Client: The target is a DUF4186 domain-containing protein.

Target sequence: MTKDEWYKQLFERLDNSKFRSSFHLKQKDIDYINEKGLDTIRQHAKEFIAKREAPAYIANDGKQTPMRGHPVFIAQHATATCCRDCIRKWHKMQPGKELSQVQQEYLVDVIMTWIQKEMERN

Starting minibinder sequence: NIEEAFAVLSGYSEEESNRFFGRAFKLANALVDAIFEGEDTSEIREAVKKLSPDERKPFIAFYIILYADELNQ

This is the structural model for those sequences.
């Protein structure tokens, strides 16, 4: 399966979830992204994934990503990259091990793809 | 409280969450938005009254979490 086919299937699955598809960026989120620039937002996503998702053990898994605030947090809930249990279910990454750099880059790419789609929708 | 709200959500199966979380979250999210932006909530509150019991529990949980997350901005 090609990368493009994987992304199409993933985003179709996310769109079919009433919960995941209920997350959207608001105008204040769009304004923040435009002010900071997508490169800065991507750097923030890298930091959040490395600190809040990558560790092998997370004491409060399921609670580490707020549902409000930074646009990346919204994207994480929309793409099921918000906790290790969701990452296992939707992205097939095993819990109990630190996420590799490749796994972290994949999660960041998913987040940024969703953000770019939301920016285009407006 | 926050811990109870998370416990409520974690008690649902994936199938149940697919059925009950979408409307519950959309309404909780809209209500918190309206409250913090000082907008009228009457239409949202009327829609909340029409939630099924199975949707109302997750609605309350999402409202608590979203309200707390908004305060932490």
């Amino acid at each position: 399966m090609t990368k493009d086919e994987w992304y199409k299937q993933l985003f179709e699955r996310l769109d079919n979830s009433k919960f995941r598809s209920s997350f959207h960026l608001k105008q204040k989120d769009i304004d923040y992204i435009n002010e900071k620039g997508l490169d800065t937002i991507r750097q923030h996503a890298k930091e959040f994934i490395a600190k809040r998702e990558a560790p092998a053990y997370i004491a409060n898994d399921g609670k580490q990503t707020p549902m409000r605030g930074h646009p990346v947090f919204i994207a994480q809930h929309a793409t099921a990259t918000c906790c290790r249990d969701c990452i296992r279910k939707w992205h097939k990454m095993q819990p109990g091990k630190e996420l590799s750099q490749v796994q972290q880059e994949y999660l960041v790419d998913v987040i940024m793809t969703w953000i770019q789609k939301e920016m285009e929708r407006n | 409280n926050i811990e109870e709200a998370f416990a409520v959500l974690s008690g649902y199966s994936e199938e149940e969450s697919n059925r009950f979380f979408g409307r519950a979250f959309k309404l909780a999210n809209a209500l918190v938005d309206a409250i913090f932006e000082g907008e009228d909530t009457s239409e949202i509150r009327e829609a909340v009254k029409k939630l099924s019991p199975d949707e109302r529990k997750p609605f309350i949980a999402f409202y608590i979490i979203l309200y707390a997350d908004e305060l932490n901005q």

Consultant: All structures and binding outcomes discussed here are computed predictions, not measurements.

Client: The first round is p.Phe25Leu, in the binder's helix 2, where Phe25 rests against target Phe19, Ser22 and Phe23. I'd welcome your opinion on whether it pushes affinity up or down.

Consultant: Down sharply, by prediction, so the starting design remains our baseline, the best design so far. No reliable bound arrangement emerges. Leucine is hydrophobic too, but probably cannot replace a broad, flat ring against the target's phenylalanines.

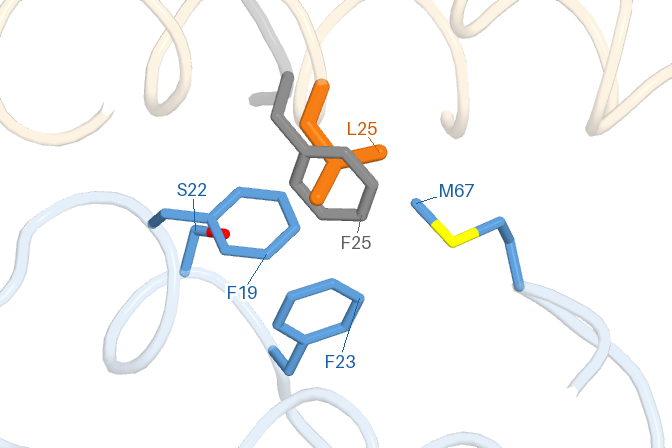
Binder p.Phe25Leu is shown with the old side chain in gray, the new in orange, and target Phe19, Ser22, Phe23 and Met67 in blue. The close-ups each come from a single predicted structure, whose polar contacts are dashed; only those that persist from model to model count as bonds in the text.

Client: Binder Asn29, in helix 2, hydrogen-bonds to target Arg68. Is binding preserved in the p.Asn29Asp variant?

Consultant: Preserved and improved, the prediction says, and this becomes the baseline. Aspartate keeps a backbone hydrogen bond with target Arg68 and forms salt bridges to both that arginine and target Lys26. The gain likely comes from adding negative charge beside basic residues with little change in shape.

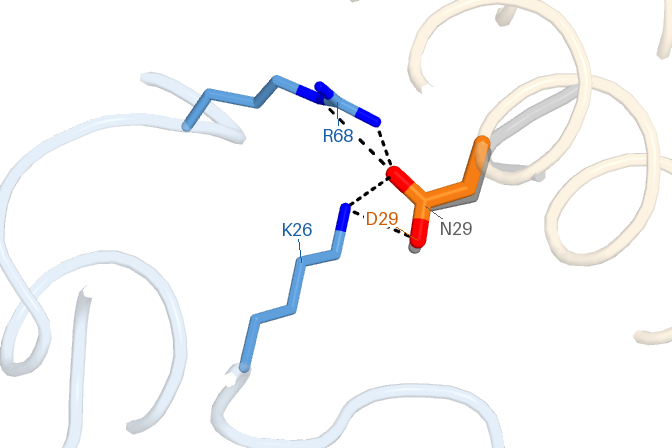
Binder p.Asn29Asp is shown with target Lys26 and Arg68.

Client: Binder Phe62, in helix 4, lies against target Phe19 and Met67. Relative to the baseline, would p.Phe62Val be expected to raise or lower binding?

Consultant: Lower it, most likely, and by a lot. Valine makes no lasting contact with the target. Elsewhere, binder Glu14 meets target Trp90 and binder Asn18 meets target Ser17, while binder Lys26 leaves target Ser22. The short side chain probably leaves a hydrophobic gap that those additions cannot offset.

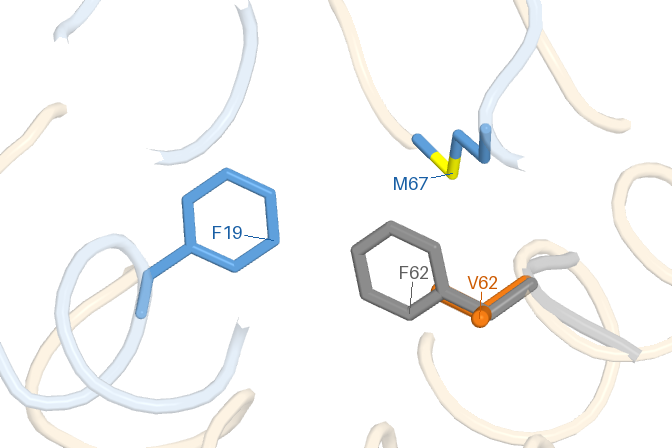
Binder p.Phe62Val is shown with target Phe19 and Met67.

Client: Binder Asp29 now pairs with target Lys26 and Arg68. State how the p.Asp29Tyr substitution alters the interaction.

Consultant: The predicted interaction is greatly diminished, and the binder cannot be placed with confidence. Tyrosine removes the negative charge and may also crowd the site. Asp29 stays.

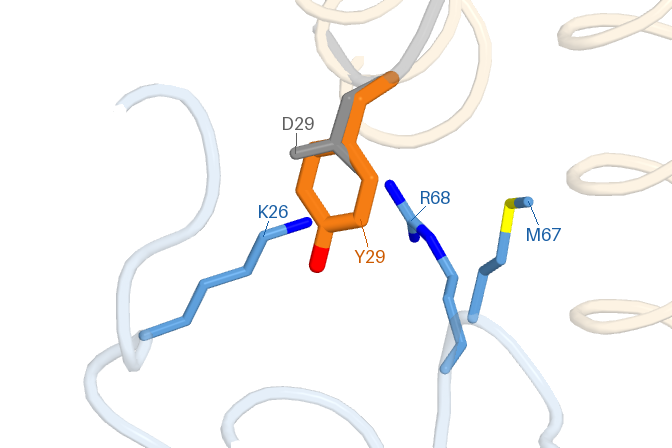
Binder p.Asp29Tyr is overlaid on the earlier design's pose, with target Lys26, Met67 and Arg68.

Client: Back to binder Phe25, against target Phe19, Ser22 and Phe23. Does p.Phe25Trp sacrifice binding strength?

Consultant: Yes, a great deal of predicted strength is sacrificed, and no convincing complex emerges. Being aromatic seems insufficient: tryptophan's fused rings may be too bulky for this space.

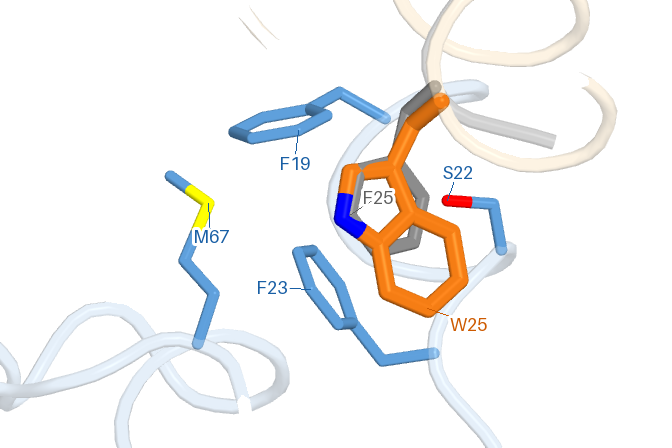
Binder p.Phe25Trp is shown with target Phe19, Ser22, Phe23 and Met67.

Client: Binder Gly22, in helix 2, only grazes target Lys18, Phe19 and Ser22. Is p.Gly22Leu a gain-of-affinity substitution?

Consultant: No, it reduces predicted affinity. Leucine settles against target Lys18, binder Glu14 reaches target Trp90, and binder Asn18 hydrogen-bonds to the backbone of target Phe19. However, binder Phe25 and Lys26 both lose target Ser22, which suggests that the added bulk disturbs the neighboring fit.

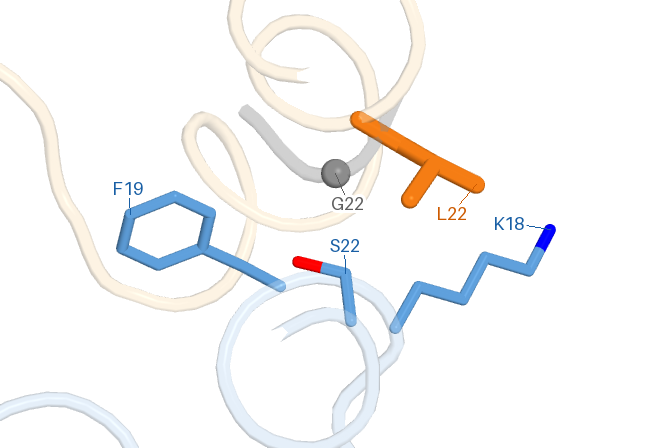
Binder p.Gly22Leu is shown with target Lys18, Phe19 and Ser22.

Client: Binder Glu3, in helix 1, forms a salt bridge with target Lys63. In your opinion, does p.Glu3Asp push affinity up or down?

Consultant: Neither direction, it seems from the prediction, so the baseline keeps Glu3. Aspartate makes the same salt bridge, perhaps because the flexible lysine can accommodate a shorter partner.

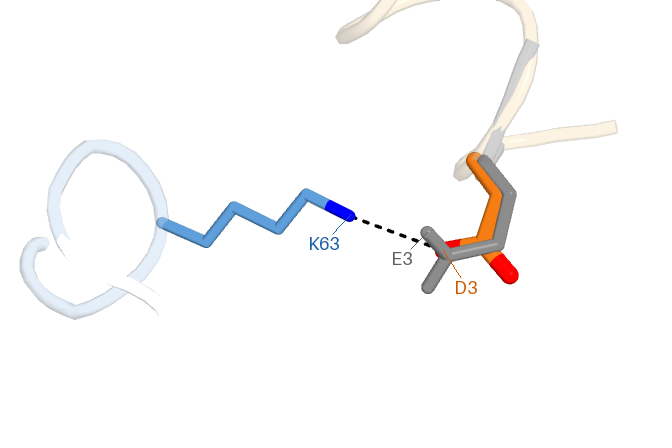
Binder p.Glu3Asp is shown with target Lys63.

Client: Binder Val32, in helix 2, leans on target Arg68. Is binding preserved in the p.Val32Tyr variant?

Consultant: No, predicted binding is severely reduced, with no dependable placement of the binder. A large ring probably crowds the arginine, which several other binder residues also engage.

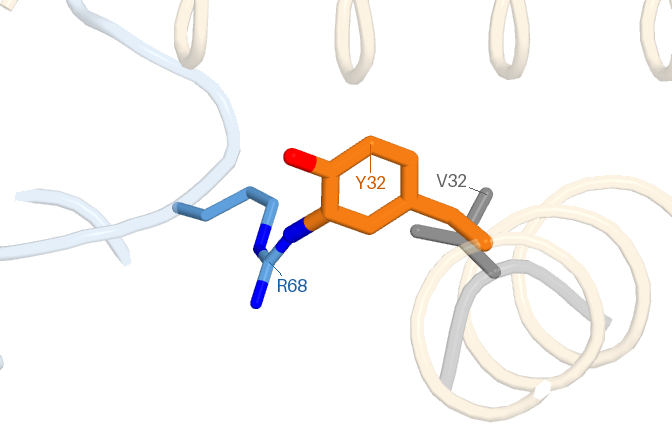
Binder p.Val32Tyr is shown with target Arg68.

Client: Binder Asp69, in helix 4, touches target Pro66 and Arg68 and hydrogen-bonds to the backbone of target Met67. Would p.Asp69Tyr be expected to raise or lower binding relative to the baseline?

Consultant: Lower it, most likely. Tyrosine touches the same residues but loses the hydrogen bond. Although binder Glu14 gains target Trp90, binder Phe25, Ile65 and Glu70 lose target Ser22, Met67 and Lys28, respectively. The small aspartate may anchor this helix in a way the ring cannot.

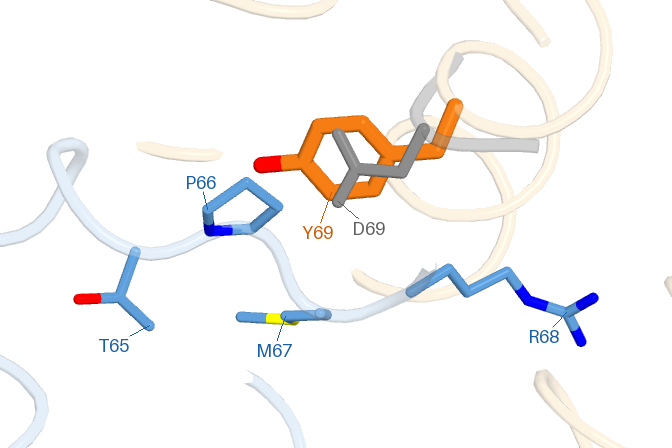
Binder p.Asp69Tyr is shown with target Thr65, Pro66, Met67 and Arg68.

Client: Binder Phe21, in helix 2, sits against target Phe19. State how p.Phe21Gly alters the interaction.

Consultant: The modelled interaction is diminished. Glycine hardly reaches target Phe19, though binder Glu14 and Asn18 pick up target Trp90 and Ser17, respectively. Lost hydrophobic packing is the likely cost, and glycine may also loosen the helix.

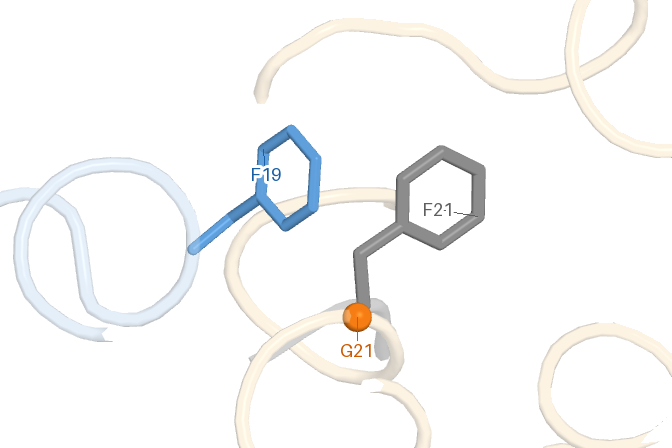
Binder p.Phe21Gly is shown with target Phe19.

Client: This round combines p.Gly22Gln and p.Phe25Met. Binder Gly22 skims target Lys18, Phe19 and Ser22, while binder Phe25 contacts target Phe19, Ser22 and Phe23. Does the pair sacrifice binding strength?

Consultant: Yes, predicted strength falls steeply, leaving no trustworthy complex to inspect. Removing the ring while adding bulk a helical turn away may spoil the fit, but this round alone cannot divide the blame.

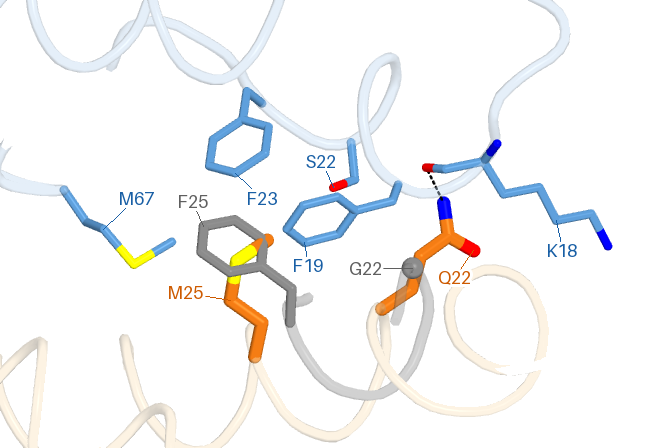
Binder p.Gly22Gln and p.Phe25Met are shown with target Lys18, Phe19, Ser22, Phe23 and Met67.

Client: Binder Phe25 therefore still faces target Phe19, Ser22 and Phe23. Is p.Phe25Ile a gain-of-affinity substitution?

Consultant: No, it greatly reduces computed affinity. Isoleucine retains target Phe19 and Phe23 but not Ser22. Binder Asn18 gains target Ser17, while binder Glu70 loses its salt bridge to target Lys28. A branched aliphatic group probably matches this aromatic surface poorly, even while touching it.

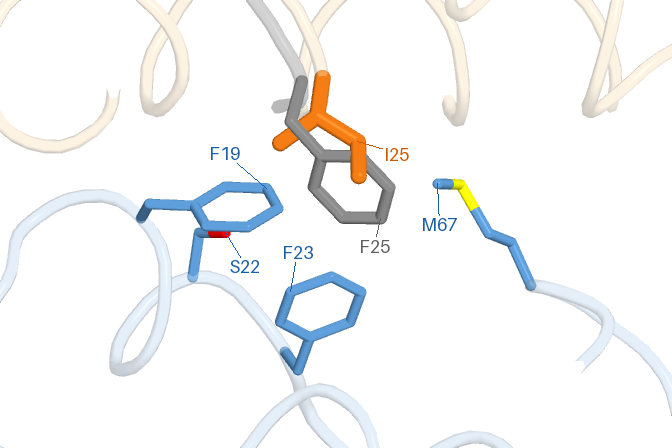
Binder p.Phe25Ile is shown with target Phe19, Ser22, Phe23 and Met67.

Client: I'd welcome your opinion on p.Phe25Met alone, replacing that same ring beside target Phe19, Ser22 and Phe23. Does affinity go up or down?

Consultant: Down in the prediction, though less than with isoleucine or with p.Gly22Gln alongside. Methionine contacts target Phe19, Phe23 and Met67, while binder Lys26 loses target Ser22. Its flexibility may let it adapt without fully replacing the ring. The comparison also suggests that glutamine added to the earlier pair's loss.

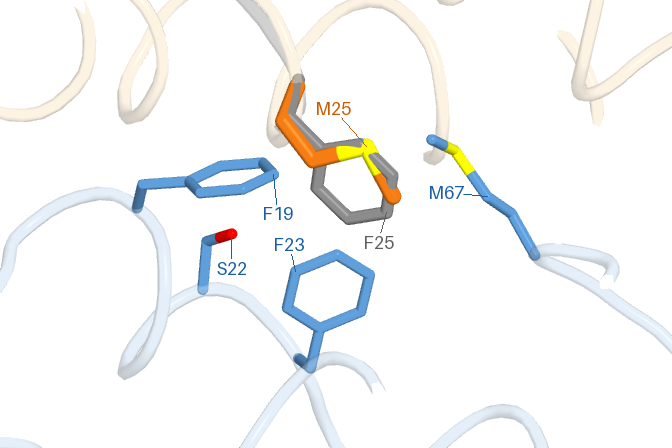
Binder p.Phe25Met is shown with target Phe19, Ser22, Phe23 and Met67.

Client: Next come p.Ser17Glu and p.Gly22Thr together, in helix 2. Binder Ser17 just brushes target Phe19, and binder Gly22 has only faint contact with target Lys18, Phe19 and Ser22. Is binding preserved?

Consultant: Preserved and improved, as modelled, so both join Asp29 in the baseline. Binder Glu17 lies against target Phe19 and forms a salt bridge with target Arg20. Binder Thr22 touches target Lys18 and hydrogen-bonds to the backbone of target Phe19. Binder Glu14 also gains target Arg13 and Trp90, and binder Phe6 gains target Gln64, while binder Glu3 loses target Lys63. The new polar contacts plausibly help, but neither substitution can be credited separately.

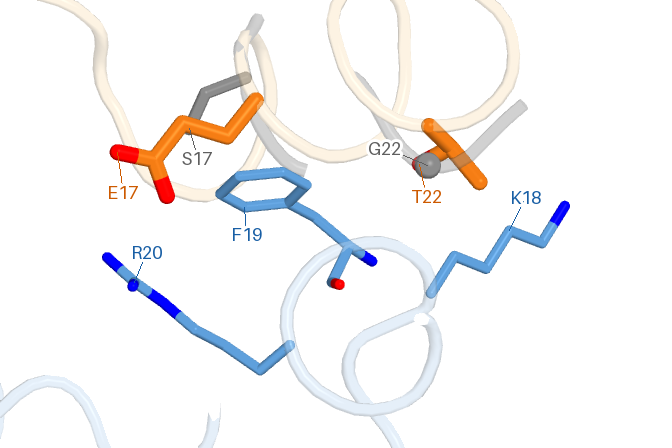
Binder p.Ser17Glu and p.Gly22Thr are shown with target Lys18, Phe19 and Arg20.

Client: Binder Phe62 still contacts target Phe19 and Met67. Relative to this new baseline, would p.Phe62Val be expected to raise or lower binding?

Consultant: Lower it, most likely, and again by a wide margin. Valine scarcely reaches target Met67, and binder Glu70 no longer packs against target Arg68. The added contacts along helix 2 apparently cannot make up for the missing ring.

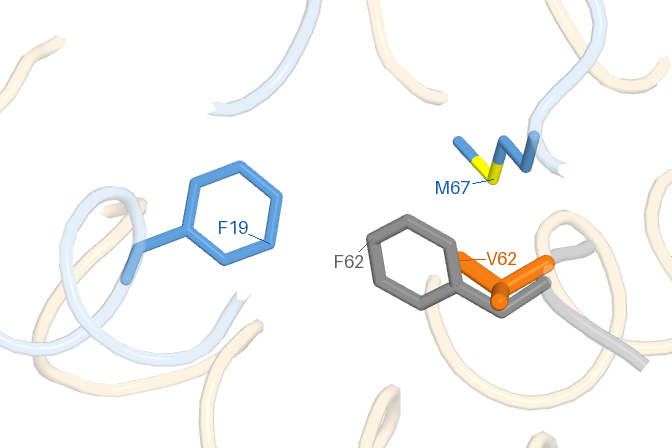
Binder p.Phe62Val is shown with target Phe19 and Met67.

Client: Binder Leu9, in helix 1, grazes target Met67. Binder Glu14, in helix 2, forms a salt bridge with target Arg13 and rests on target Trp90. State how p.Leu9Pro with p.Glu14Lys alters the interaction.

Consultant: The predicted interaction is drastically diminished, with no credible binding mode. Proline could disrupt helix 1, and lysine could repel target Arg13. Either or both may be responsible.

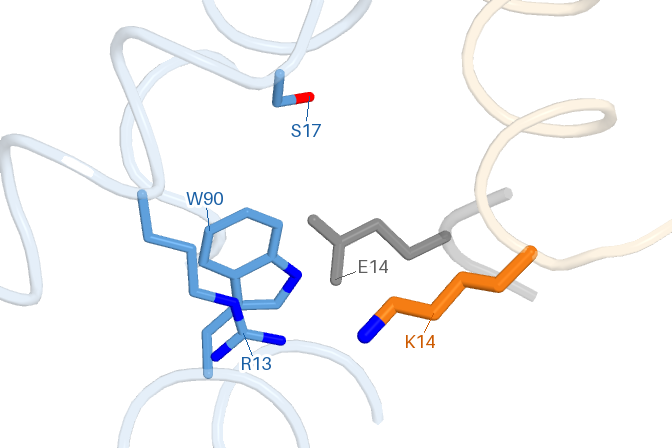
Binder p.Glu14Lys is overlaid on the earlier design's pose, with target Arg13, Ser17 and Trp90.

Client: Consider binder Phe25 again, against target Phe19, Ser22 and Phe23. Does p.Phe25Tyr sacrifice binding strength?

Consultant: No, predicted strength improves, and Tyr25 enters the baseline. It keeps target Phe19 and Phe23, though not Ser22. Retaining a single six-membered ring probably preserves the fit, but the contacts do not explain why the added hydroxyl helps.

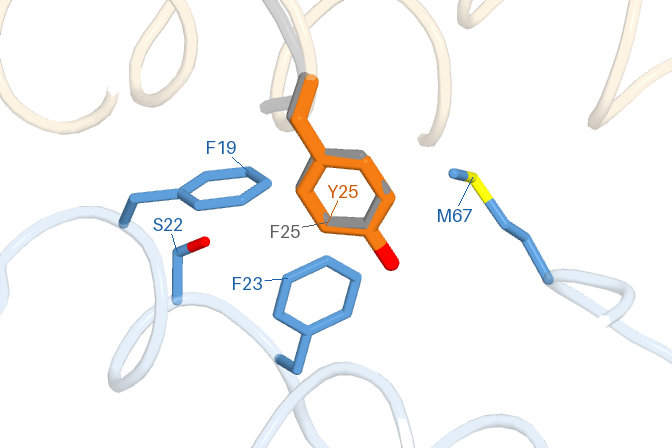
Binder p.Phe25Tyr is shown with target Phe19, Ser22, Phe23 and Met67.

Client: Binder Thr22 touches target Lys18 and bonds to the backbone of target Phe19, while binder Asp29 pairs with target Lys26 and Arg68. Is p.Thr22Ser with p.Asp29Lys a gain-of-affinity combination?

Consultant: No, it sharply reduces expected affinity, and the binder's position becomes uncertain. Putting a positive charge beside the target's basic residues is a plausible cause, but losing threonine's methyl group may matter too, and the effects are not separated.

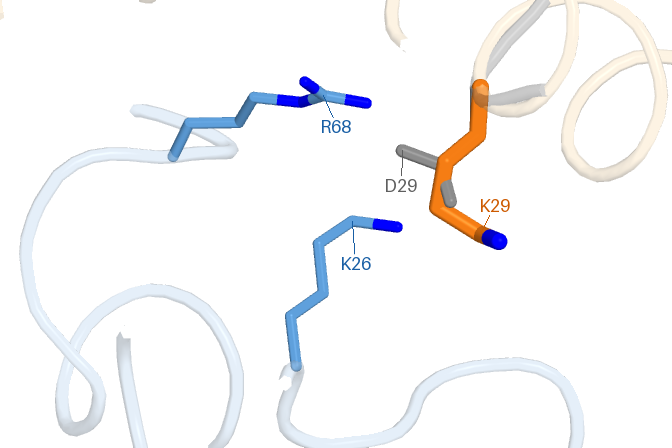
Binder p.Asp29Lys is overlaid on the earlier design's pose, with target Lys26 and Arg68.

Client: Binder Phe21 still rests on target Phe19. In your opinion, does p.Phe21Asp push affinity up or down?

Consultant: Far down, according to the prediction, with no well-defined complex. Aspartate removes the ring and would put a charge against a hydrophobic surface, where shedding its water is probably costly. Phe21 stays.

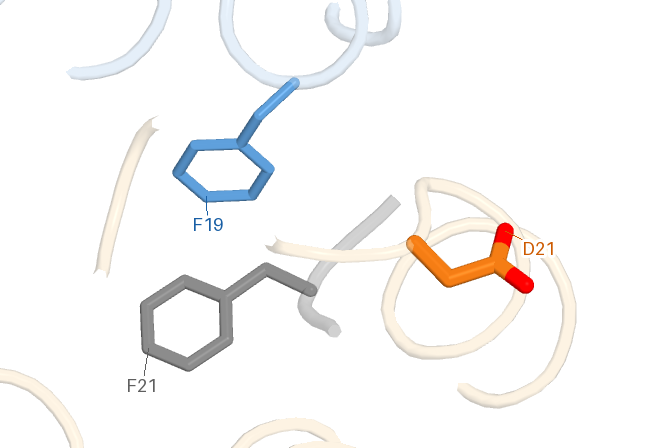
Binder p.Phe21Asp is overlaid on the earlier design's pose, with target Phe19.

Client: Which design is best overall?

Consultant: The one carrying p.Ser17Glu, p.Gly22Thr, p.Phe25Tyr and p.Asn29Asp. It is predicted to bind far better than the starting design, with a confidently modelled interface.

Final sequence: NIEEAFAVLSGYSEEEENRFFTRAYKLADALVDAIFEGEDTSEIREAVKKLSPDERKPFIAFYIILYADELNQ

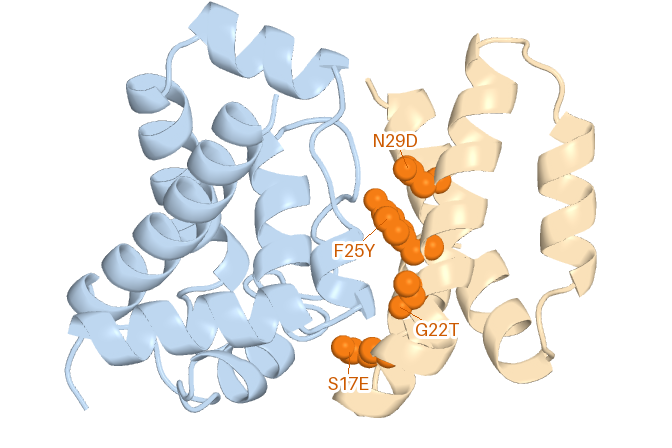
The whole final complex is shown with the target in pale blue, the binder in pale orange, and side chains that differ from the start as orange spheres.

Client: What does this target want from a binder?

Consultant: The predictions favor aromatic packing around target Phe19, Phe23 and Met67, supplied by binder Phe21, Tyr25 and Phe62. Binder position 25 is selective: tyrosine does best, then phenylalanine, while methionine loses ground and leucine, isoleucine and tryptophan lose much more.

They also favor acidic side chains around target Lys26 and Arg68. Binder Asp29 is the clearest case, and binder Asp33 and Glu70 make salt bridges in that area too, though neither is varied here. Nearby, binder Val32 and the hydrogen-bonding Asp69 are both preferred to tyrosine. Binder Glu17 and Thr22 are favored as a pair, reaching target Arg20 and the backbone of target Phe19, whereas binder position 3 accepts either acid.

The predictions argue against shrinking binder Phe21 or Phe62, putting leucine or glutamine at binder position 22, and giving up the negative charge at binder position 29. Proline in helix 1 and lysines facing the target's basic residues also look best avoided, although that evidence comes only from paired substitutions.